Side-chain replacements in an antibody Fv modelled against an Archangium sigma factor domain protein

The target is an RNA polymerase sigma factor 70 region 4 type 2 domain-containing protein from Archangium, with the sequence: MTENEASVSPPPDVSHLSAAELVAALRALPYRQTAFLMTRLVQDRSMRESALFYGITPEAFCVHLLRAGLALTREAALPCREPENDVEEDVWARALAEALERETAAVPGALAGTVALCRRLGALGREVAAALEAAEREQEESQKGQREEWLRKLAVAALLVLTAFLYCNRSEETPERRVQPRSMER

The starting Fv, numbered sequentially along its heavy and light chains, is: VH: EVQLVQSGAEVKKPGSSVKVSCKASGGSISSDPYSWVRQAPGQGLEWMGGYVPFVRLHNYAQKFQGRVTITADESTSTAYMELSSLRSEDTAVYYCARDQEEEPSSKKPESDYFVYWGQGTLVTVSS VL: DIQMTQSPSSLSASVGDRVTITCRASQSRSIEVNWYQQKPGKAPKLLIYDNSTLQSGVPSRFSGSGSGTDFTLTISSLQPEDFATYYCQQELSQPNTFGQGTKLEIK

Here is the predicted structure of the unmutated complex.
């Protein structure tokens, strides 16, 4: 029984995670980590393109992506651990990068959940991007809706006051009722 | 060497909005996020939020959620912070800030630490 | 949210003194702390990032240390230009938070 063969355990089942759940987990991370995950997995940029955008080497980007992926795994409450030292971190960063390019790439067992989660995020990339935009629009519309409701309440109150005023002054003036002042239209 | 130049001081009435600009000049073009930090008179620093243009990711402190909008125009290297429904307690100096450009092989933590700061924009909210 | 509490809130010291400013986090997770100096009428200036890494151009008399919940900025030999307010900052979890500041006065 060699650990190499026995360490290939099935990845956690992540097929139940929705785009909304992934967005919630992404928003719980430090936003730079969220940005790395979105660049590589949601926008589907290559390691090289992503690294170029951030002005760093692909090797450095792989480390950043690993850290973000592990953070996402913890937020999703899936099994994971931190690398024990810088050498393990570099090995894991390369393994994750290769696993995202090739489905058959071998990964350490401790990364299985992170690889599965990153692949799920990529598979739902369009839905995740739309959900992030929808959440921002919903927040903006909620603010507008509250203001409009308050203005509506003020308008109703003003109408009630105006109606009461017109009613109370009706008997004093007894004006010709067929004449409607233009100001009453507004 | 990046310089951040902000728009000038503003006096606003309660209930209105303010939009502060922050133009970057010098140095290389960077995709690093713009962050906004404010400081009320005699008070400490308060982080408001940040924006990563490349992925269009906004991150606002909960205190400002719904009132703050941070945007950027990459073609002019200018970031904007708009704060709506202003109150007297929003009287403060507003700073834009950015991270250091990374060394090509950098594995520095993914935290925001602010190397470049604008000169600050005083916004006074009074009746 | 993680609260950052600085102590002392103000402090007077003489040129040449060793000064220590402490920042305590409300939670014990692995936190990375940055330190800023702000002089009156000026924007803050980064001194230390990632607990202990000195920013380029910052004098070596400044140092940072700490882990867990307790973090320290030390000025080994105080100079007249070190009169300022000092802030710690954390951003491990959202939102980013600053300490309330420590005002350092030099006699």

All structures and changes in binding described here are predictions, and none has been measured.

In the first round, when heavy E110L is applied, predicted binding persists about unchanged from the starting baseline. The glutamate, in CDR-H3, lies against target R32, Q33, F36, H64 and R67, with a hydrogen bond to H64 and a salt bridge to R67. Leucine gives up both bonds but still rests on R32, F36 and H64, so nonpolar contact may compensate for the lost charge. The replacement is not kept.

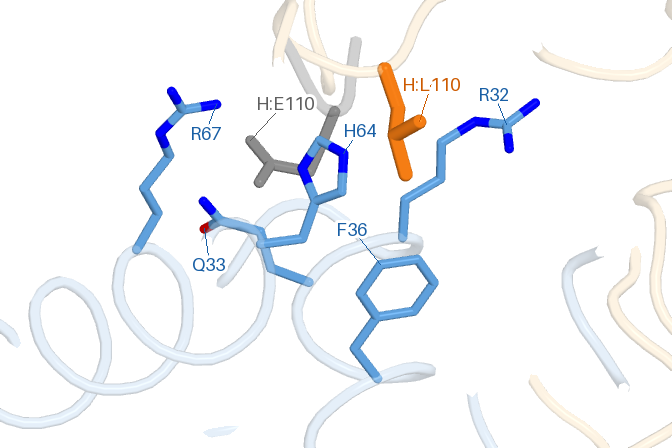
Heavy E110L beside target R32, Q33, F36, H64 and R67, with the old side chain gray, the new one orange and target residues blue. These views use one predicted model apiece and draw its polar contacts as dashes; the text counts only contacts that most of the models share.

The second round's variant, heavy L57E with heavy P104Q, seems in the model to bind far less strongly than the baseline. In CDR-H2, L57 sits against target Y31 and T34, while P104 in CDR-H3 forms a main-chain hydrogen bond with target T57. The variant cannot be placed reliably, so its contacts are unknown. Burying a carboxylate could be costly, as could freeing a loop that proline restrains, but the two effects are not separated.

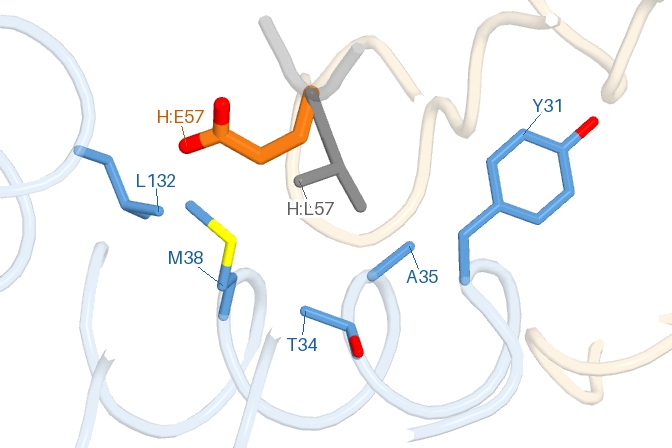
Heavy L57E, laid onto the earlier pose, near target Y31, T34, A35 and M38.

The heavy V52W and V55D variant of round three shows greatly reduced predicted binding. Both valines belong to CDR-H2, the first touching target Y31 and the second target A35 and M38. No dependable arrangement of the complex emerges. Tryptophan may be too large for its space, and aspartate is a poor partner for alanine and methionine; either could account for the loss.

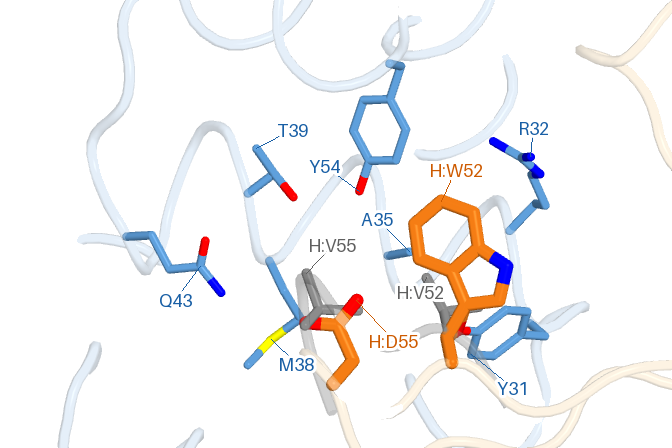
Heavy V52W and V55D with target Y31, A35, M38 and neighbouring residues.

In round four, the computed affinity of heavy K108N declines steeply relative to the baseline. This CDR-H3 lysine only grazes target H64 and R67, yet the asparagine variant has no well-defined binding position. Such slight contacts do not explain the result, although an effect on loop shape is possible.

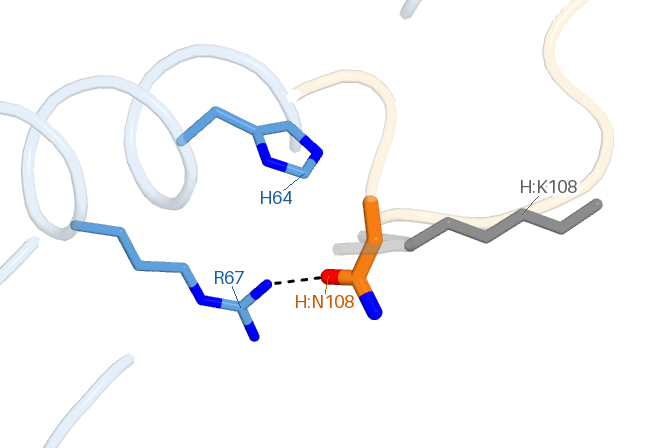
Heavy K108N near target H64 and R67.

If the binder undergoes heavy E102Y and light L92A, as in round five, its complex is expected to form more readily. In CDR-H3, the glutamate touches only target I56, whereas tyrosine also reaches R32, F36 and H64. An aromatic ring plausibly suits this mixture of rings, aliphatic carbon and a flat guanidinium group. Light 92, in CDR-L3, skims target P30 as either residue. Elsewhere, heavy H58, G66 and Q100 gain backbone hydrogen bonds with target R27, Q143 and R32, respectively, while heavy D112 loses its salt bridge to R32 and heavy Q65 leaves target Q139. The tyrosine is the likelier contributor, though it is not tested alone. Both replacements enter the baseline.

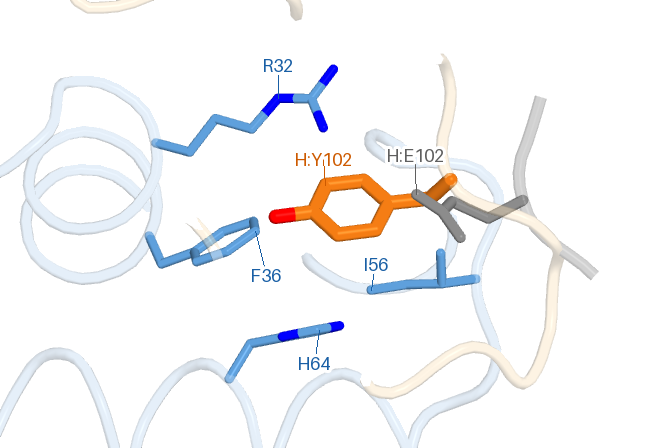
Heavy E102Y among target R32, F36, I56 and H64.

Heavy D32F, in round six, has essentially no effect on predicted binding. The CDR-H1 aspartate forms a salt bridge with target R32, which phenylalanine merely brushes. The bridge may be dispensable, or new hydrogen bonds from heavy S17 and N59 to target R147 and R27 may offset its loss. The baseline stands.

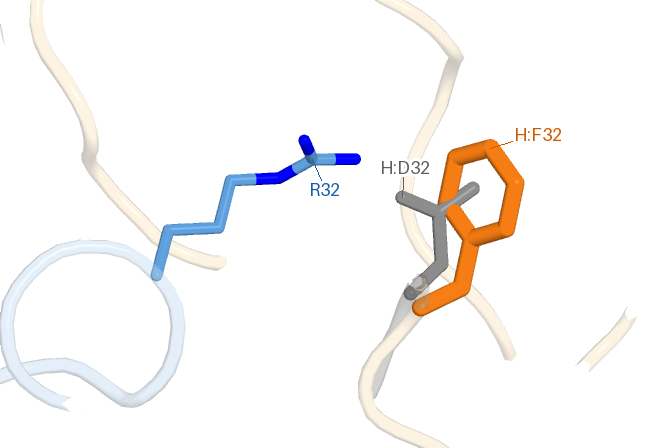
Heavy D32F beside target R32.

When heavy S30R and F54Y are applied in round seven, the modelled association stays about as strong. Heavy 30, in CDR-H1, hardly reaches target F53 as serine or arginine. Heavy F54, in CDR-H2, lies against target T39, Q43, R45 and F53 and has a backbone hydrogen bond with Q43. Tyrosine hydrogen-bonds to Q43 and R45 and stays against R45 and F53, but no longer rests on T39 or Q43. This looks like an even exchange of packing for polar contact, and neither replacement is retained.

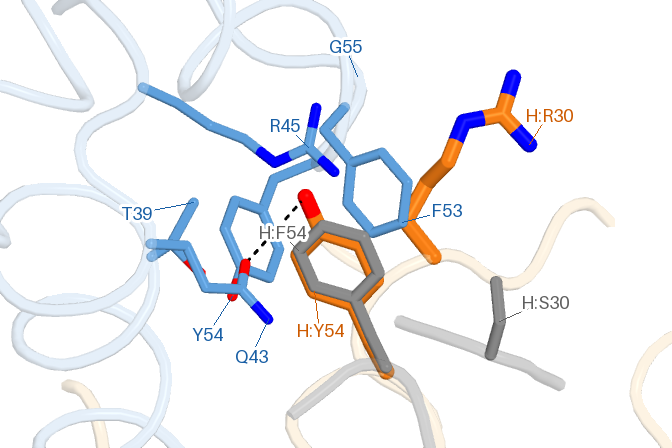
Heavy S30R and F54Y near target T39, Q43, R45 and F53.

In round eight, the heavy S31V and Y102F variant appears, by prediction, to bind about as strongly as the baseline. The CDR-H1 serine touches target F53 and Y54, and valine here touches only Y54. Phenylalanine at heavy 102 preserves the contacts with target R32, F36, I56 and H64, suggesting that the ring matters more than the hydroxyl. The pair is set aside.

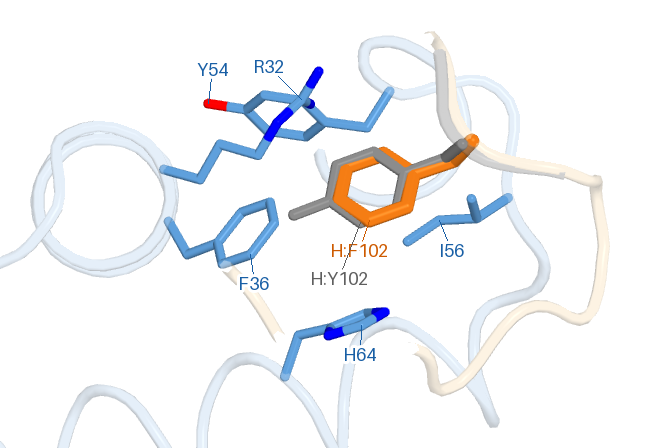
Heavy Y102F with target R32, F36, Y54, I56 and H64.

The heavy Y51F variant of round nine shows practically unchanged computed binding. Either ring at this CDR-H2 position makes only glancing contact with target Y31, so the hydroxyl probably has little to offer the interface. Tyrosine remains.

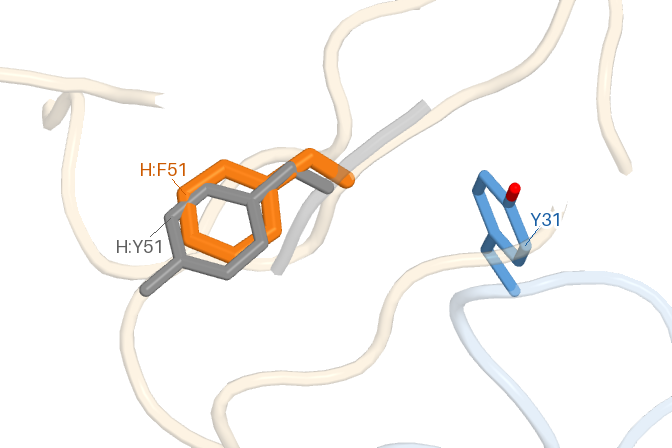
Heavy Y51F near target Y31.

In round ten, the calculated affinity of heavy D32S is on par with the baseline. Serine loses the salt bridge to target R32 and makes no lasting contact of its own, while heavy W47 and D112 settle against target Y31. With both a large and a small uncharged residue tolerated, the bridge appears unnecessary in this background. The aspartate nevertheless stays.

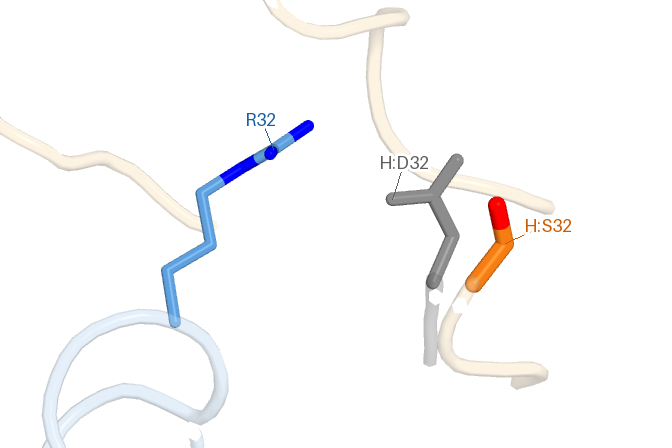
Heavy D32S beside target R32.

If heavy S31V and P33L are made together, as in round eleven, the complex is predicted to form more readily. Valine keeps both of the serine's partners, target F53 and Y54, and offers their rings a nonpolar surface. Further along CDR-H1, proline touches target Y31 and R32, and leucine only Y31. Around them, heavy W47 meets target Y31, heavy Y102 reaches target Y54, and heavy E110 gains a salt bridge to target R32, although heavy D99 no longer lies against that arginine. Because the earlier pair containing S31V was neutral, the leucine or the combination may be responsible, perhaps by resettling the loops. Both replacements join the baseline.

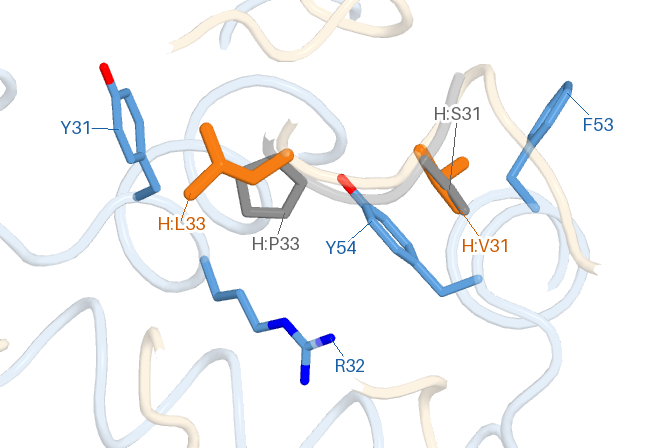
Heavy S31V and P33L with target Y31, R32, F53 and Y54.

Round twelve's heavy V31Y and Y51R weaken predicted binding. Tyrosine at heavy 31 touches the same target F53 and Y54 as valine, so its bulk brings no new partner. Arginine at heavy 51 forms a salt bridge with target E136, where the former tyrosine had no persistent contact, but heavy F54 loses its contact with target R45. The new bridge is evidently not enough to benefit the pair, which is discarded.

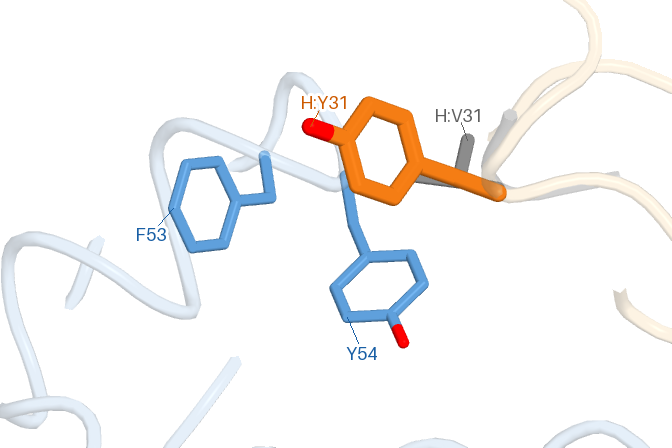
Heavy V31Y against target F53 and Y54.

When heavy N59D and D112W are applied in round thirteen, modelled binding weakens sharply. At heavy 59, in CDR-H2, aspartate keeps the asparagine's contact with target Y31 and adds a hydrogen bond to it. At heavy 112, in CDR-H3, tryptophan still lies against target Y31 but loses the aspartate's hydrogen bond to its backbone. Salt bridges from heavy E110 to target R32 and from heavy E82 to target R147 also disappear. A bulky ring may disturb this polar arrangement, although the added charge at heavy 59 could share the blame.

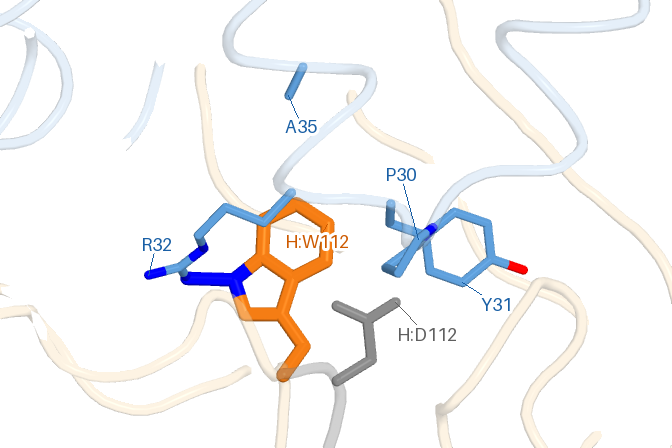
Heavy D112W with target P30, Y31, R32 and A35.

In round fourteen, the variant carrying heavy V31I and light Q94L seems to bind far less strongly than the baseline in the prediction. Isoleucine fails to hold the valine's contacts with target F53 and Y54. In CDR-L3, leucine touches target Y31 as glutamine does, but its side chain cannot form hydrogen bonds. Heavy H58 and G66 also lose backbone bonds with target R27 and Q139, and heavy Y102 leaves target Y54. These scattered losses suggest a shifted fit that cannot be assigned to either replacement.

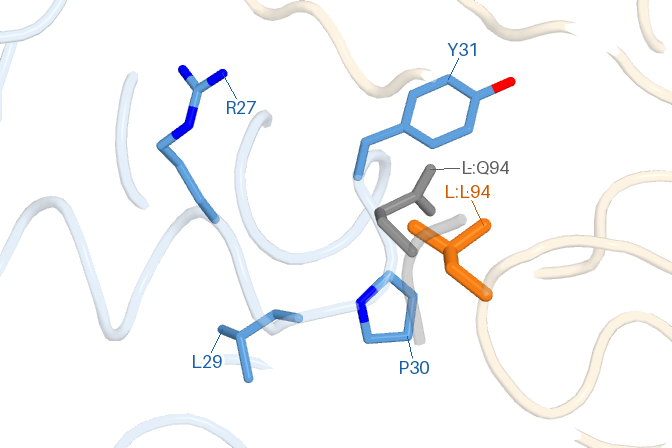
Light Q94L near target R27, L29, P30 and Y31.

The heavy D112L variant of round fifteen shows reduced predicted binding. Like tryptophan, leucine stays against target Y31 without bonding to its backbone, and the salt bridge between heavy E110 and target R32 is again lost. This single replacement supports the inference that the aspartate's polar group matters and that nonpolar contact cannot stand in for it.

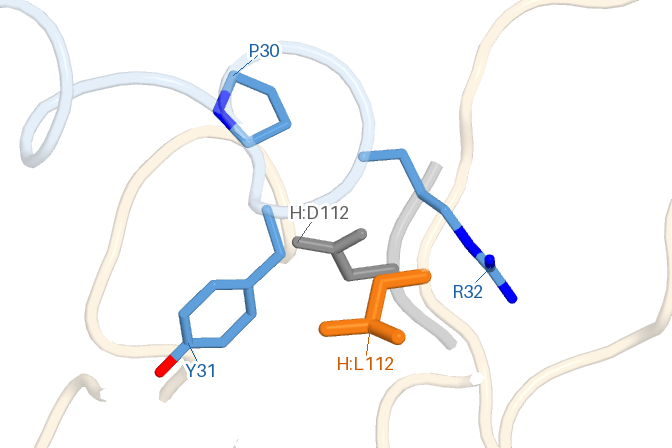
Heavy D112L with target P30, Y31 and R32.

In round sixteen, the computed affinity of heavy Q100R improves over the baseline. Glutamine and arginine at this CDR-H3 position make the same backbone hydrogen bond with target R32, so the contacts do not explain the gain. The positive charge might stabilize a loop rich in acidic residues, but this is conjecture. The replacement is carried forward.

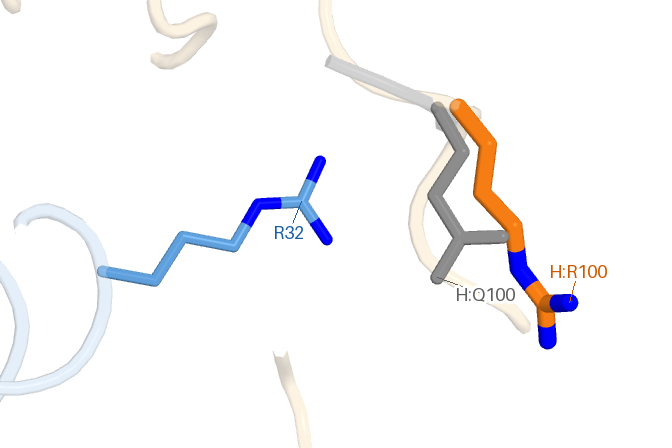
Heavy Q100R beside target R32.

If the binder undergoes heavy V31L and S105H, in round seventeen, the complex is expected to form less readily. Leucine, like isoleucine, loses steady contact with target F53 and Y54. In CDR-H3, histidine rests on target T57, whereas serine only skirts T57 and A60. The main-chain bond between heavy G66 and target Q143 also goes. Poorer fit at heavy 31 is a plausible cause, though not an isolated one, and the baseline is retained.

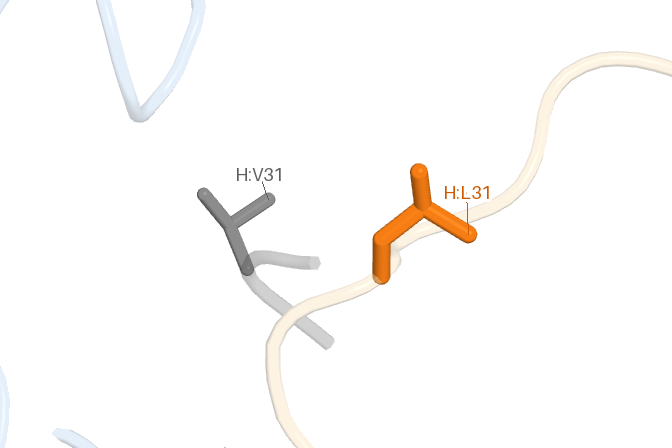
Heavy V31L, with the old binder laid onto the new pose and no target residue near enough to draw.

The best design overall is that of round sixteen, carrying heavy S31V, P33L, Q100R and E102Y and light L92A. It is predicted to bind far better than the starting Fv, and its interface is modelled with confidence.

Its sequence is: VH: EVQLVQSGAEVKKPGSSVKVSCKASGGSISVDLYSWVRQAPGQGLEWMGGYVPFVRLHNYAQKFQGRVTITADESTSTAYMELSSLRSEDTAVYYCARDREYEPSSKKPESDYFVYWGQGTLVTVSS VL: DIQMTQSPSSLSASVGDRVTITCRASQSRSIEVNWYQQKPGKAPKLLIYDNSTLQSGVPSRFSGSGSGTDFTLTISSLQPEDFATYYCQQEASQPNTFGQGTKLEIK

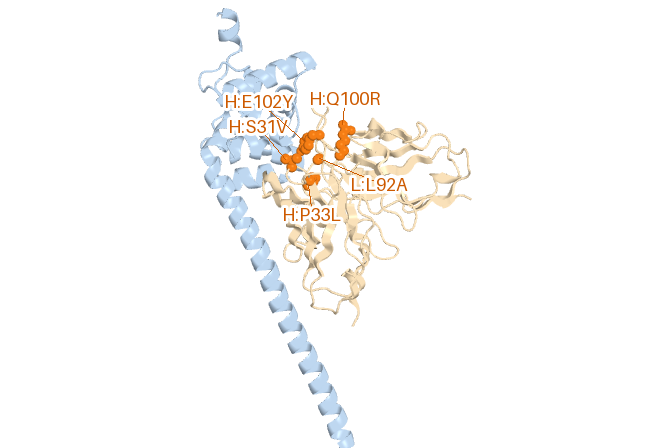
The final complex, with the target pale blue, the binder pale orange and side chains that differ from the start as orange spheres.

The predictions favor a binder that surrounds target Y31 and R32. Target Y31 is enclosed by heavy L33, W47, L57, N59 and D112 and by light Q94, whose polar side chain also bonds to target T34. Target R32 pairs with heavy D99 and E110 and lies against heavy 102, where an aromatic ring also covers target F36 and I56. Compact valine at heavy 31 and a ring at heavy 54 suit target F53 and Y54, while nonpolar heavy V55 and L57 cover target M38. Heavy 112 is best left as aspartate, heavy 108 as lysine and heavy 100 as arginine, though the last two preferences are unexplained. Framework contacts with target Q139, Q143, R147 and W150 extend the interface but are not probed directly.

Heavy 32 and 110 tolerate loss of their charge in the backgrounds tried. The predictions disfavor hydrophobic residues at heavy 112 and, on the weaker evidence of paired replacements, residues larger than valine at heavy 31, acids at heavy 55 or 57, tryptophan at heavy 52, glutamine at heavy 104 and leucine at light 94.